The target is a DUF1805 domain-containing protein from Bacillota.

Target sequence: MVEVKSITVGQYHFAGIYINLPQYPIHFIISTHTILAQDNFSMDYFERLDRPVAVLLCRYTFGFAGILDSEIMSMNHIAKEKGVTIGMKAKDAVILCEEGKDQTI

Starting binder sequence: NNEEEEELLKEIEELLDELVELLSKRFPDSELAKVIAEIVIIFAIFLENYEGQSLKKLIEVIKALVEYFKKNDDPKSPEEVIDAIYSIFEKAQ

Structure prediction before any mutation:
């Protein structure tokens, strides 16, 4: 069972993907620049990207609204360079990753 | 526009549901999650500006994956499945 929907956070447009695996329900909120997943995933799963994509893992909870209100538990170096910190709300983190605020200009 | 985007996202939803169903027959949920993460990485590449042509290309990739897994039901490791997915993705680029 899969749901794909458009999600707006601030001024930025994301795809929400829900995959209802019976023993492993999965949520993603994604754009070209940002992947937000839950902390039941490992950063190693995202290592094949050869593009500068921020990857964020938030504290596991159910639902798109729930994960956006959840806290960031880990991130890759790209997200860190954009100013994301551990414990930040995921909704604030995905906005930072889209703004490009901490890129080298 | 929003109507075209919503129609394309609905088609993507239906195709991804079919793909996940095919893959779920091969793996327990925890192993399937690794495969799904790679599919999502591919999705992120095609979401550059939510243009209709980018979403249509994503639809073509998912269709190719569905057709591949319908024809290839031999047991494979998650890593072999991920490699096949990237091979199909690279051909589509």
């Amino acid at each position: 069972m899969v749901e794909v929907k458009s999600i707006t956070v601030g001024q930025y447009h994301f795809a929400g993907i829900y995959i209802n695996l019976p023993q492993y329900p999965i949520h993603f909120i994604i754009s070209t620049h940002t992947i937000l997943a839950q902390d039941n995933f490992s950063m190693d799963y995202f290592e094949r990207l050869d593009r500068p994509v921020a990857v964020l893992l938030c504290r596991y909870t159910f639902g798109f609204a729930g994960i956006l209100d959840s806290e960031i538990m880990s991130m890759n170096h790209i997200a860190k360079e954009k100013g994301v910190t551990i414990g930040m709300k995921a909704k604030d983190a995905v906005i930072l990753c889209e703004e490009g605020k901490d890129q080298t200009i | 526009n929003n109507e075209e985007e919503e129609e394309l996202l609905k088609e993507i939803e239906e195709l991804l549901d079919e793909l996940v169903e095919l893959l779920s027959k091969r793996f327990p949920d925890s192993e399937l999650a690794k495969v799904i993460a790679e599919i999502v990485i591919i999705f992120a590449i095609f979401l550059e500006n939510y243009e209709g042509q980018s979403l249509k290309k994503l639809i073509e990739v998912i269709k190719a994956l569905v057709e591949y897994f319908k024809k290839n039901d031999d047991p494979k490791s998650p890593e072999e499945v991920i490699d096949a997915i990237y091979s199909i993705f690279e051909k589509a680029q």

All structures and outcomes here come from computer prediction, and none is measured in an assay.

The first variant is I36D. In the binder's second helix, I36 rests against the target's strand residues I19, I26 and F28. The predicted effect on affinity is detrimental, so the starting sequence remains the working design. D36 reaches only target I19, and the likely cost is a charged group stripped of water on a hydrophobic surface.

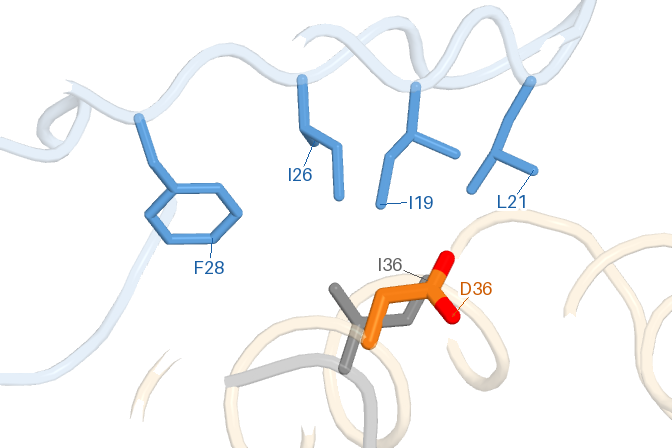
I36D, with the old side chain in gray, the new one in orange, and target I19, L21, I26 and F28 in blue. Here and below, any dashes link polar atoms that lie close in one sampled model; the text follows the consensus of the predictions, so the two can differ.

The next variant pairs A37I with E48L. A37, in the second helix, sits against target F41, Y45 and F46, while E48, in the following loop, touches target T32 and shares a backbone hydrogen bond with it. The computed verdict is a loss, and both changes are dropped. I37 adds target F28, and L48 adds target R51 but loses the hydrogen bond. Crowding at 37 may pry the helix away, though either change could be responsible.

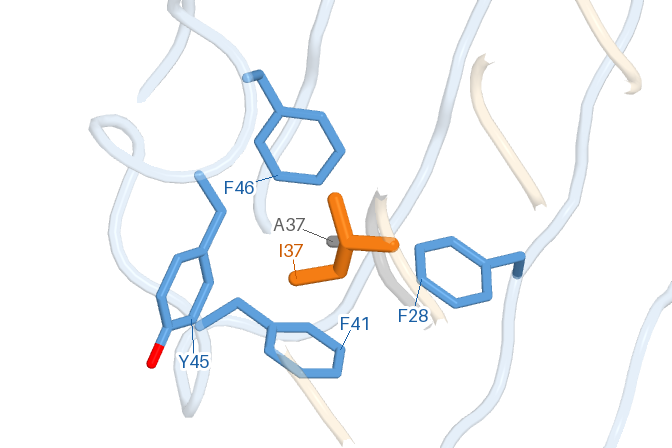
A37I with target F28, F41, Y45 and F46.

E13T, K34L and V40L come together. E13, in the first helix, lies along target V2, E3 and V4 and hydrogen-bonds to the V4 backbone. In the second helix, K34 touches target Y45, and V40 touches target F28 and I30. Edited this way, the binder is expected to bind far less strongly, and the variant is discarded. The shorter T13 loses target E3 and the hydrogen bond, L34 keeps Y45, and L40 trades I30 for I17. The missing bond and the extra bulk at 40 are both plausible causes.

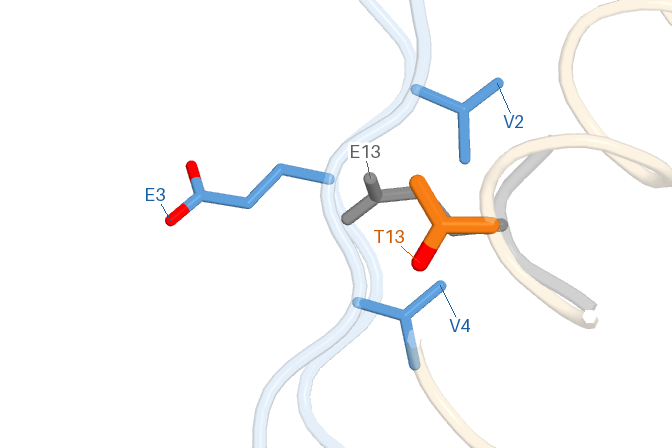
E13T with target V2, E3 and V4.

I82F alters a residue of the fourth helix that leans on target R48. In this variant, modelled recognition of the target is poorer, so I82 stays. F82 only grazes R48, and the binder's E38 and Y86 lose their contact with it too. The ring seems to unsettle the side chains around the arginine in this setting.

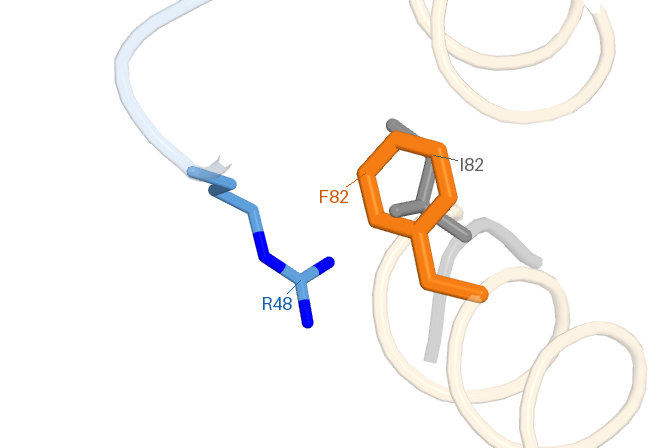
I82F with target R48.

D29E, S30G and E48D form the next variant. Early in the second helix, D29 touches target L21 and Y24 and hydrogen-bonds to the Q23 backbone, while S30 just brushes Y24. E48 has its contact and backbone bond with target T32. Predicted binding stays level, and the working design is unchanged. E29 adds a hydrogen bond to the backbone of target Y24, G30 makes no lasting contact, and D48 nearly loses T32. Small gains and losses may cancel.

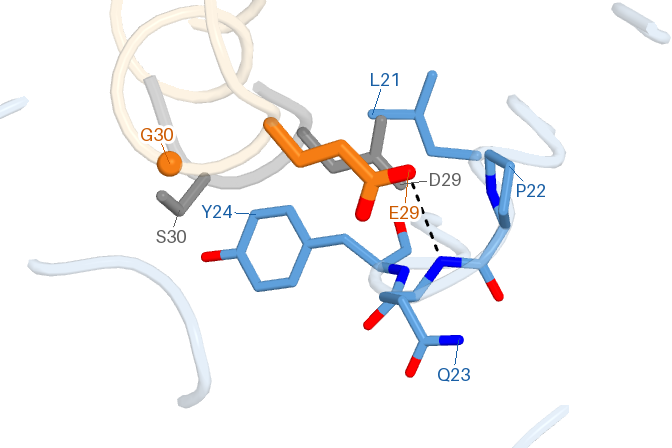
D29E and S30G with target L21, P22, Q23 and Y24.

Another variant combines D29Y, I36L and E38F, all in the second helix. D29 meets the target's L21 to Y24 loop, I36 covers target I19, I26 and F28, and E38 lies against target R48. The predicted effect on affinity is beneficial, and all three changes enter the working design. Y29 gives up the hydrogen bond but lies on target L21, P22 and Y24, and F38 touches both R48 and L49. Aromatic rings may suit these partly nonpolar surfaces better than acids do, although no change is isolated. L36 reaches only target I19, just as D36 does, which suggests that the aspartate's problem is its charge more than its reach.

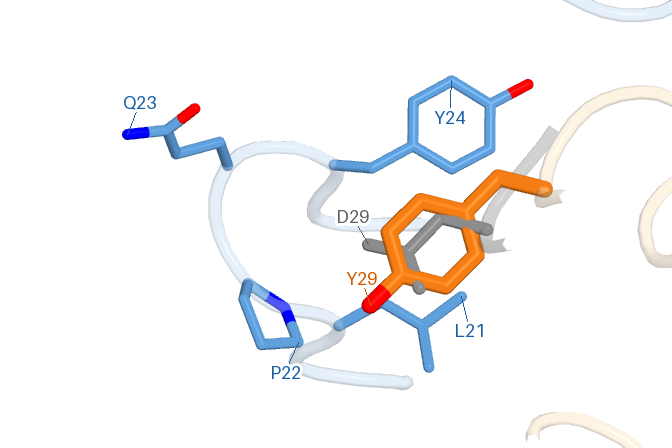
D29Y with target L21, P22, Q23 and Y24.

Y50L is tried with I82F. The binder's loop residue Y50 covers target H13, F14 and A15 and hydrogen-bonds to the backbone of the latter two, while I82 touches target R48. The computed verdict is neutral, and neither change is kept. L50 swaps all of the tyrosine's contacts for one with target S6, so those hydrogen bonds appear dispensable. F82 stays against R48 this time, suggesting that its fit depends on the rest of the binder.

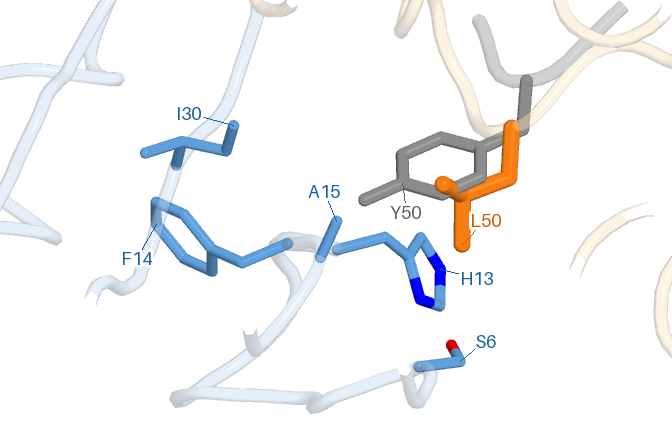
Y50L with target S6, H13, F14, A15 and I30.

E48D on its own shortens a loop residue whose link to the target is now a backbone hydrogen bond with T32. With this change the binder is expected to bind about as strongly, and E48 stays. D48 keeps the bond, and the binder's L47 gains a backbone bond to T32 as well. Side-chain length probably matters little to a contact made this way.

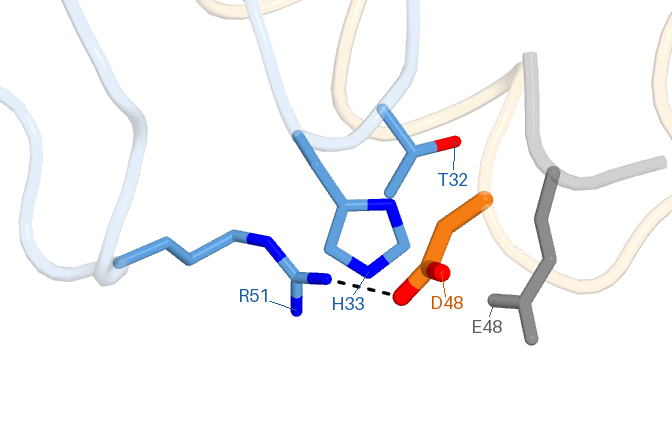
E48D with target T32, H33 and R51.

L32F, A33D and A37Y all fall in the second helix. L32 touches target L21, A33 touches target F41, and A37 faces target F41, Y45 and F46. In this variant, modelled recognition is far poorer, and the changes are dropped. The prediction finds no reliable placement for the binder, so new contacts cannot be read. Two larger rings and a charge may be too much for a close-fitting hydrophobic surface.

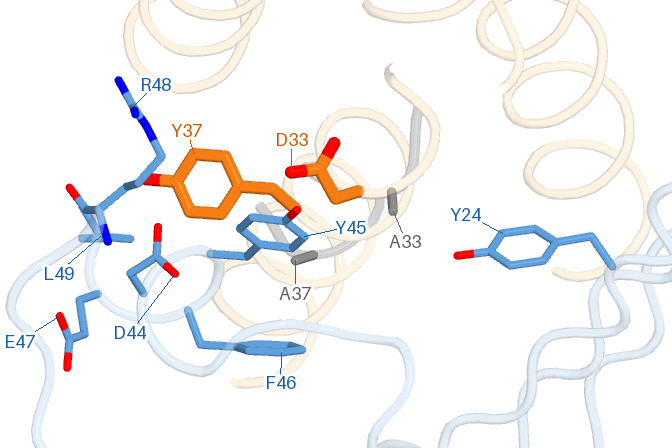
A37Y and A33D, laid onto the earlier design's pose, with target Y24, D44, Y45, F46, E47, R48 and L49.

E13Q changes the first-helix residue that runs along target V2, E3 and V4 and hydrogen-bonds to the V4 backbone. Predicted binding rises, and Q13 joins the working design. Its contacts match the glutamate's, so they do not explain the gain. Glutamine probably helps by removing a negative charge beside target E3 while keeping the length and the hydrogen bond, both of which the earlier threonine lacks.

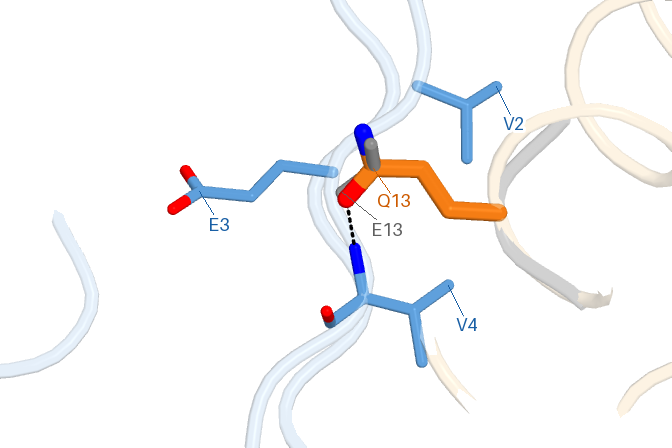
E13Q with target V2, E3 and V4.

A44S is paired with Y50L. A44, late in the second helix, has a backbone hydrogen bond with target T32, and Y50 covers target H13, F14 and A15, bonding to the backbone there. The predicted effect on affinity is beneficial, and both changes are carried forward. S44 adds a backbone-to-backbone bond with target T32, touches I35 and hydrogen-bonds to R51. L50 lacks the tyrosine's hydrogen bonds but spans target S6, H13, F14 and A15. A small hydroxyl plausibly suits the polar spot at 44, and leucine may fit the strands well, but their shares cannot be separated.

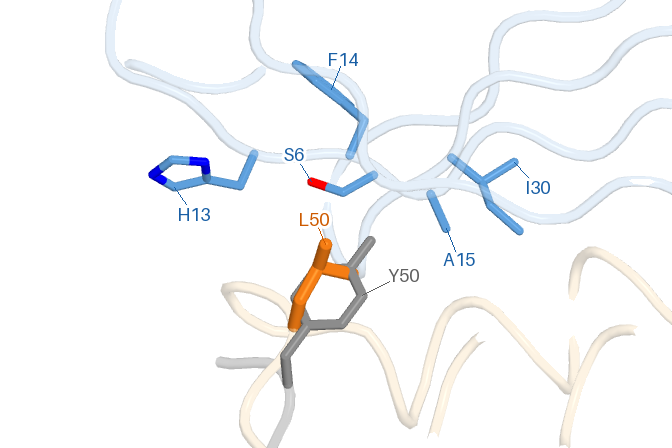
Y50L with target S6, H13, F14, A15 and I30.

I45V, L47M and E79D come next. At the end of the second helix, I45 touches target R51, and L47 touches target A15, I30 and S31. E79, in the fourth helix, only skims target R48. The computed verdict is neutral, leaving the working design as it is. V45 and M47 keep the same partners, as might be expected of conservative swaps. D79 forms a salt bridge with R48, which brings no evident net benefit.

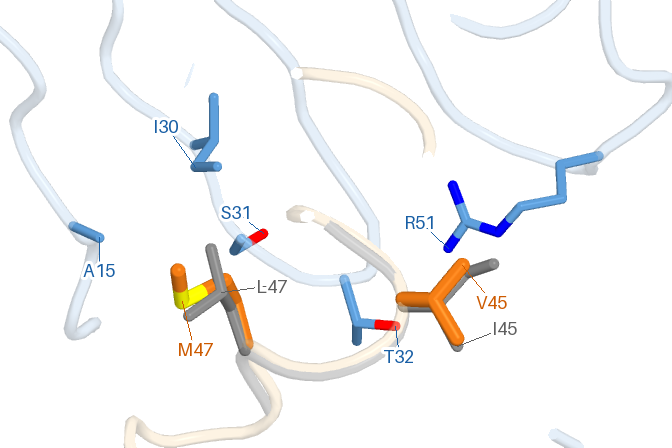
L47M and I45V with target A15, I30, S31, T32 and R51.

L47M is then tried alone, where the leucine lies on target A15, I30 and S31. So edited, the binder is expected to bind about as strongly, and L47 is retained. M47 touches the same residues, so either flexible hydrophobic side chain appears to fill the site.

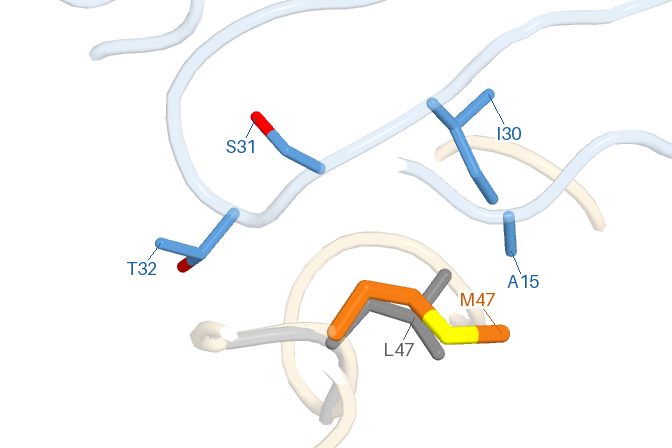
L47M with target A15, I30, S31 and T32.

K34V replaces a second-helix lysine that rests on target Y45. In this variant, modelled recognition is intact but no better, and the change is not adopted. V34 keeps Y45 and also reaches target R48. The contact probably needs only some nonpolar surface, which both valine and the lysine's stem provide.

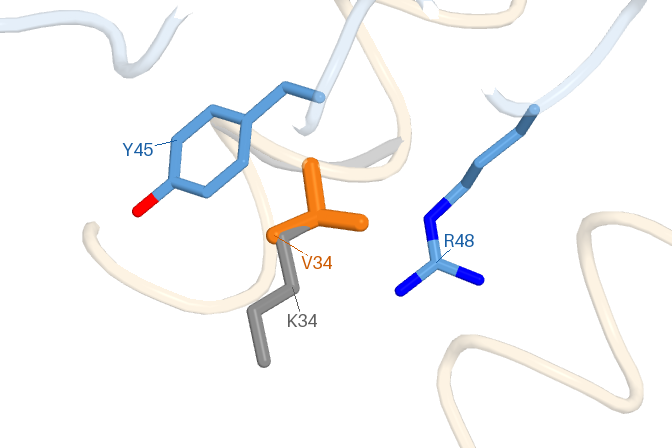
K34V with target Y45 and R48.

D17N is combined with I41T. D17, in the first helix, touches target V2 and hydrogen-bonds to the backbone of M1 and V2. I41, in the second, touches target F46 and L49. Predicted binding stays level, and neither change is kept. N17 holds on to V2 but loses the bond to M1, and T41 trades F46 for I35. The binder's F38 and I42 both pick up target L49, which may make up for the smaller threonine.

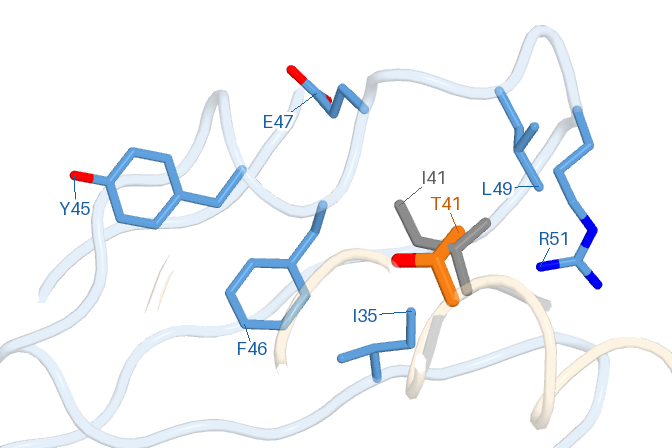
I41T with target I35, Y45, F46, E47, L49 and R51.

L36D and A37L change neighbours in the second helix. L36 touches target I19, and A37 sits against target F41, Y45 and F46. The predicted effect on affinity is strongly detrimental, and the variant is discarded. D36 still meets I19 and L37 adds target F28, while the binder's first helix loses contacts with target K5, S6 and I17. A buried charge and extra bulk may together shift the binder, in line with the earlier losses involving these positions.

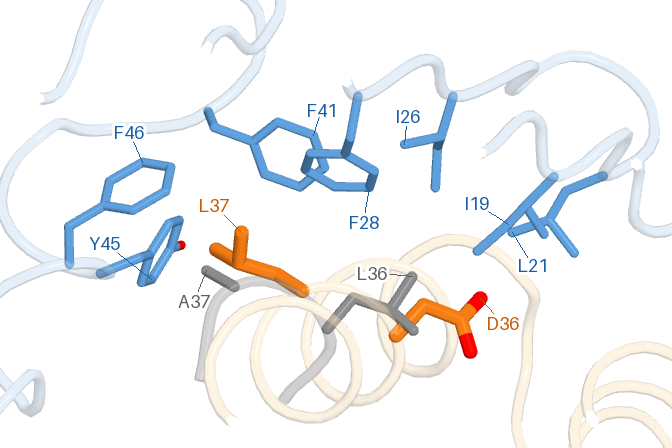
A37L and L36D with target I19, L21, I26, F28, F41, Y45 and F46.

D17N is also tried with N49D. D17 touches target V2 and bonds to the M1 and V2 backbone, whereas the binder's loop residue N49 has no consistent partner. The computed verdict is neutral, and the working design stands. N17 again keeps only V2, and D49 just brushes target H13. The charge at 17 and the bond to M1 appear to matter little.

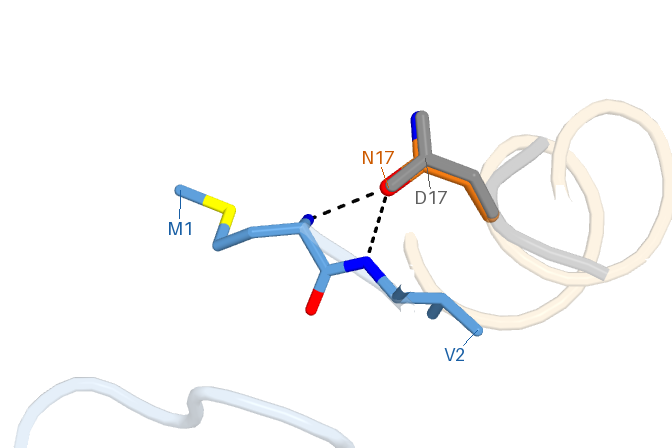
D17N with target M1 and V2.

The best design overall carries E13Q, D29Y, I36L, E38F, A44S and Y50L. It is predicted to bind far better than the starting binder, with a confidently modelled interface.

Final binder sequence: NNEEEEELLKEIQELLDELVELLSKRFPYSELAKVLAFIVIIFSIFLENLEGQSLKKLIEVIKALVEYFKKNDDPKSPEEVIDAIYSIFEKAQ

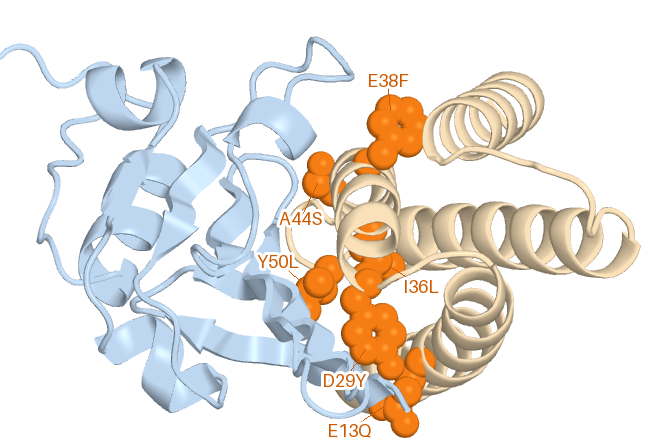
The whole final complex, with the target in pale blue, the binder in pale orange, and the side chains that differ from the start as orange spheres.

The predictions favor a binder whose second helix lays nonpolar side chains across the target's hydrophobic strands and nearby aromatic residues. That means leucine at 32 and 36 against target L21 and I19, valine at 40 against F28, I30 and I35, and leucine or methionine at 47. Small alanines at 33 and 37 face target F41 and Y45. Aspartate at 36 is best avoided, as is bulk at 37, although larger residues there appear only alongside other changes.

Along the target's first strand, the predictions favor a long, neutral hydrogen-bonding residue at binder position 13, with glutamine the one improvement shown in isolation. Aromatic rings at 29 and 38 suit the target's L21 to Y24 loop and R48, while serine at 44 meets target T32 and R51 and leucine at 50 covers S6 and H13 to A15. These two pairs are each supported only as part of a combined change. Isoleucine is safer than phenylalanine at 82, and binder positions 17, 34 and 48 accept asparagine, valine and aspartate, respectively, with little predicted effect.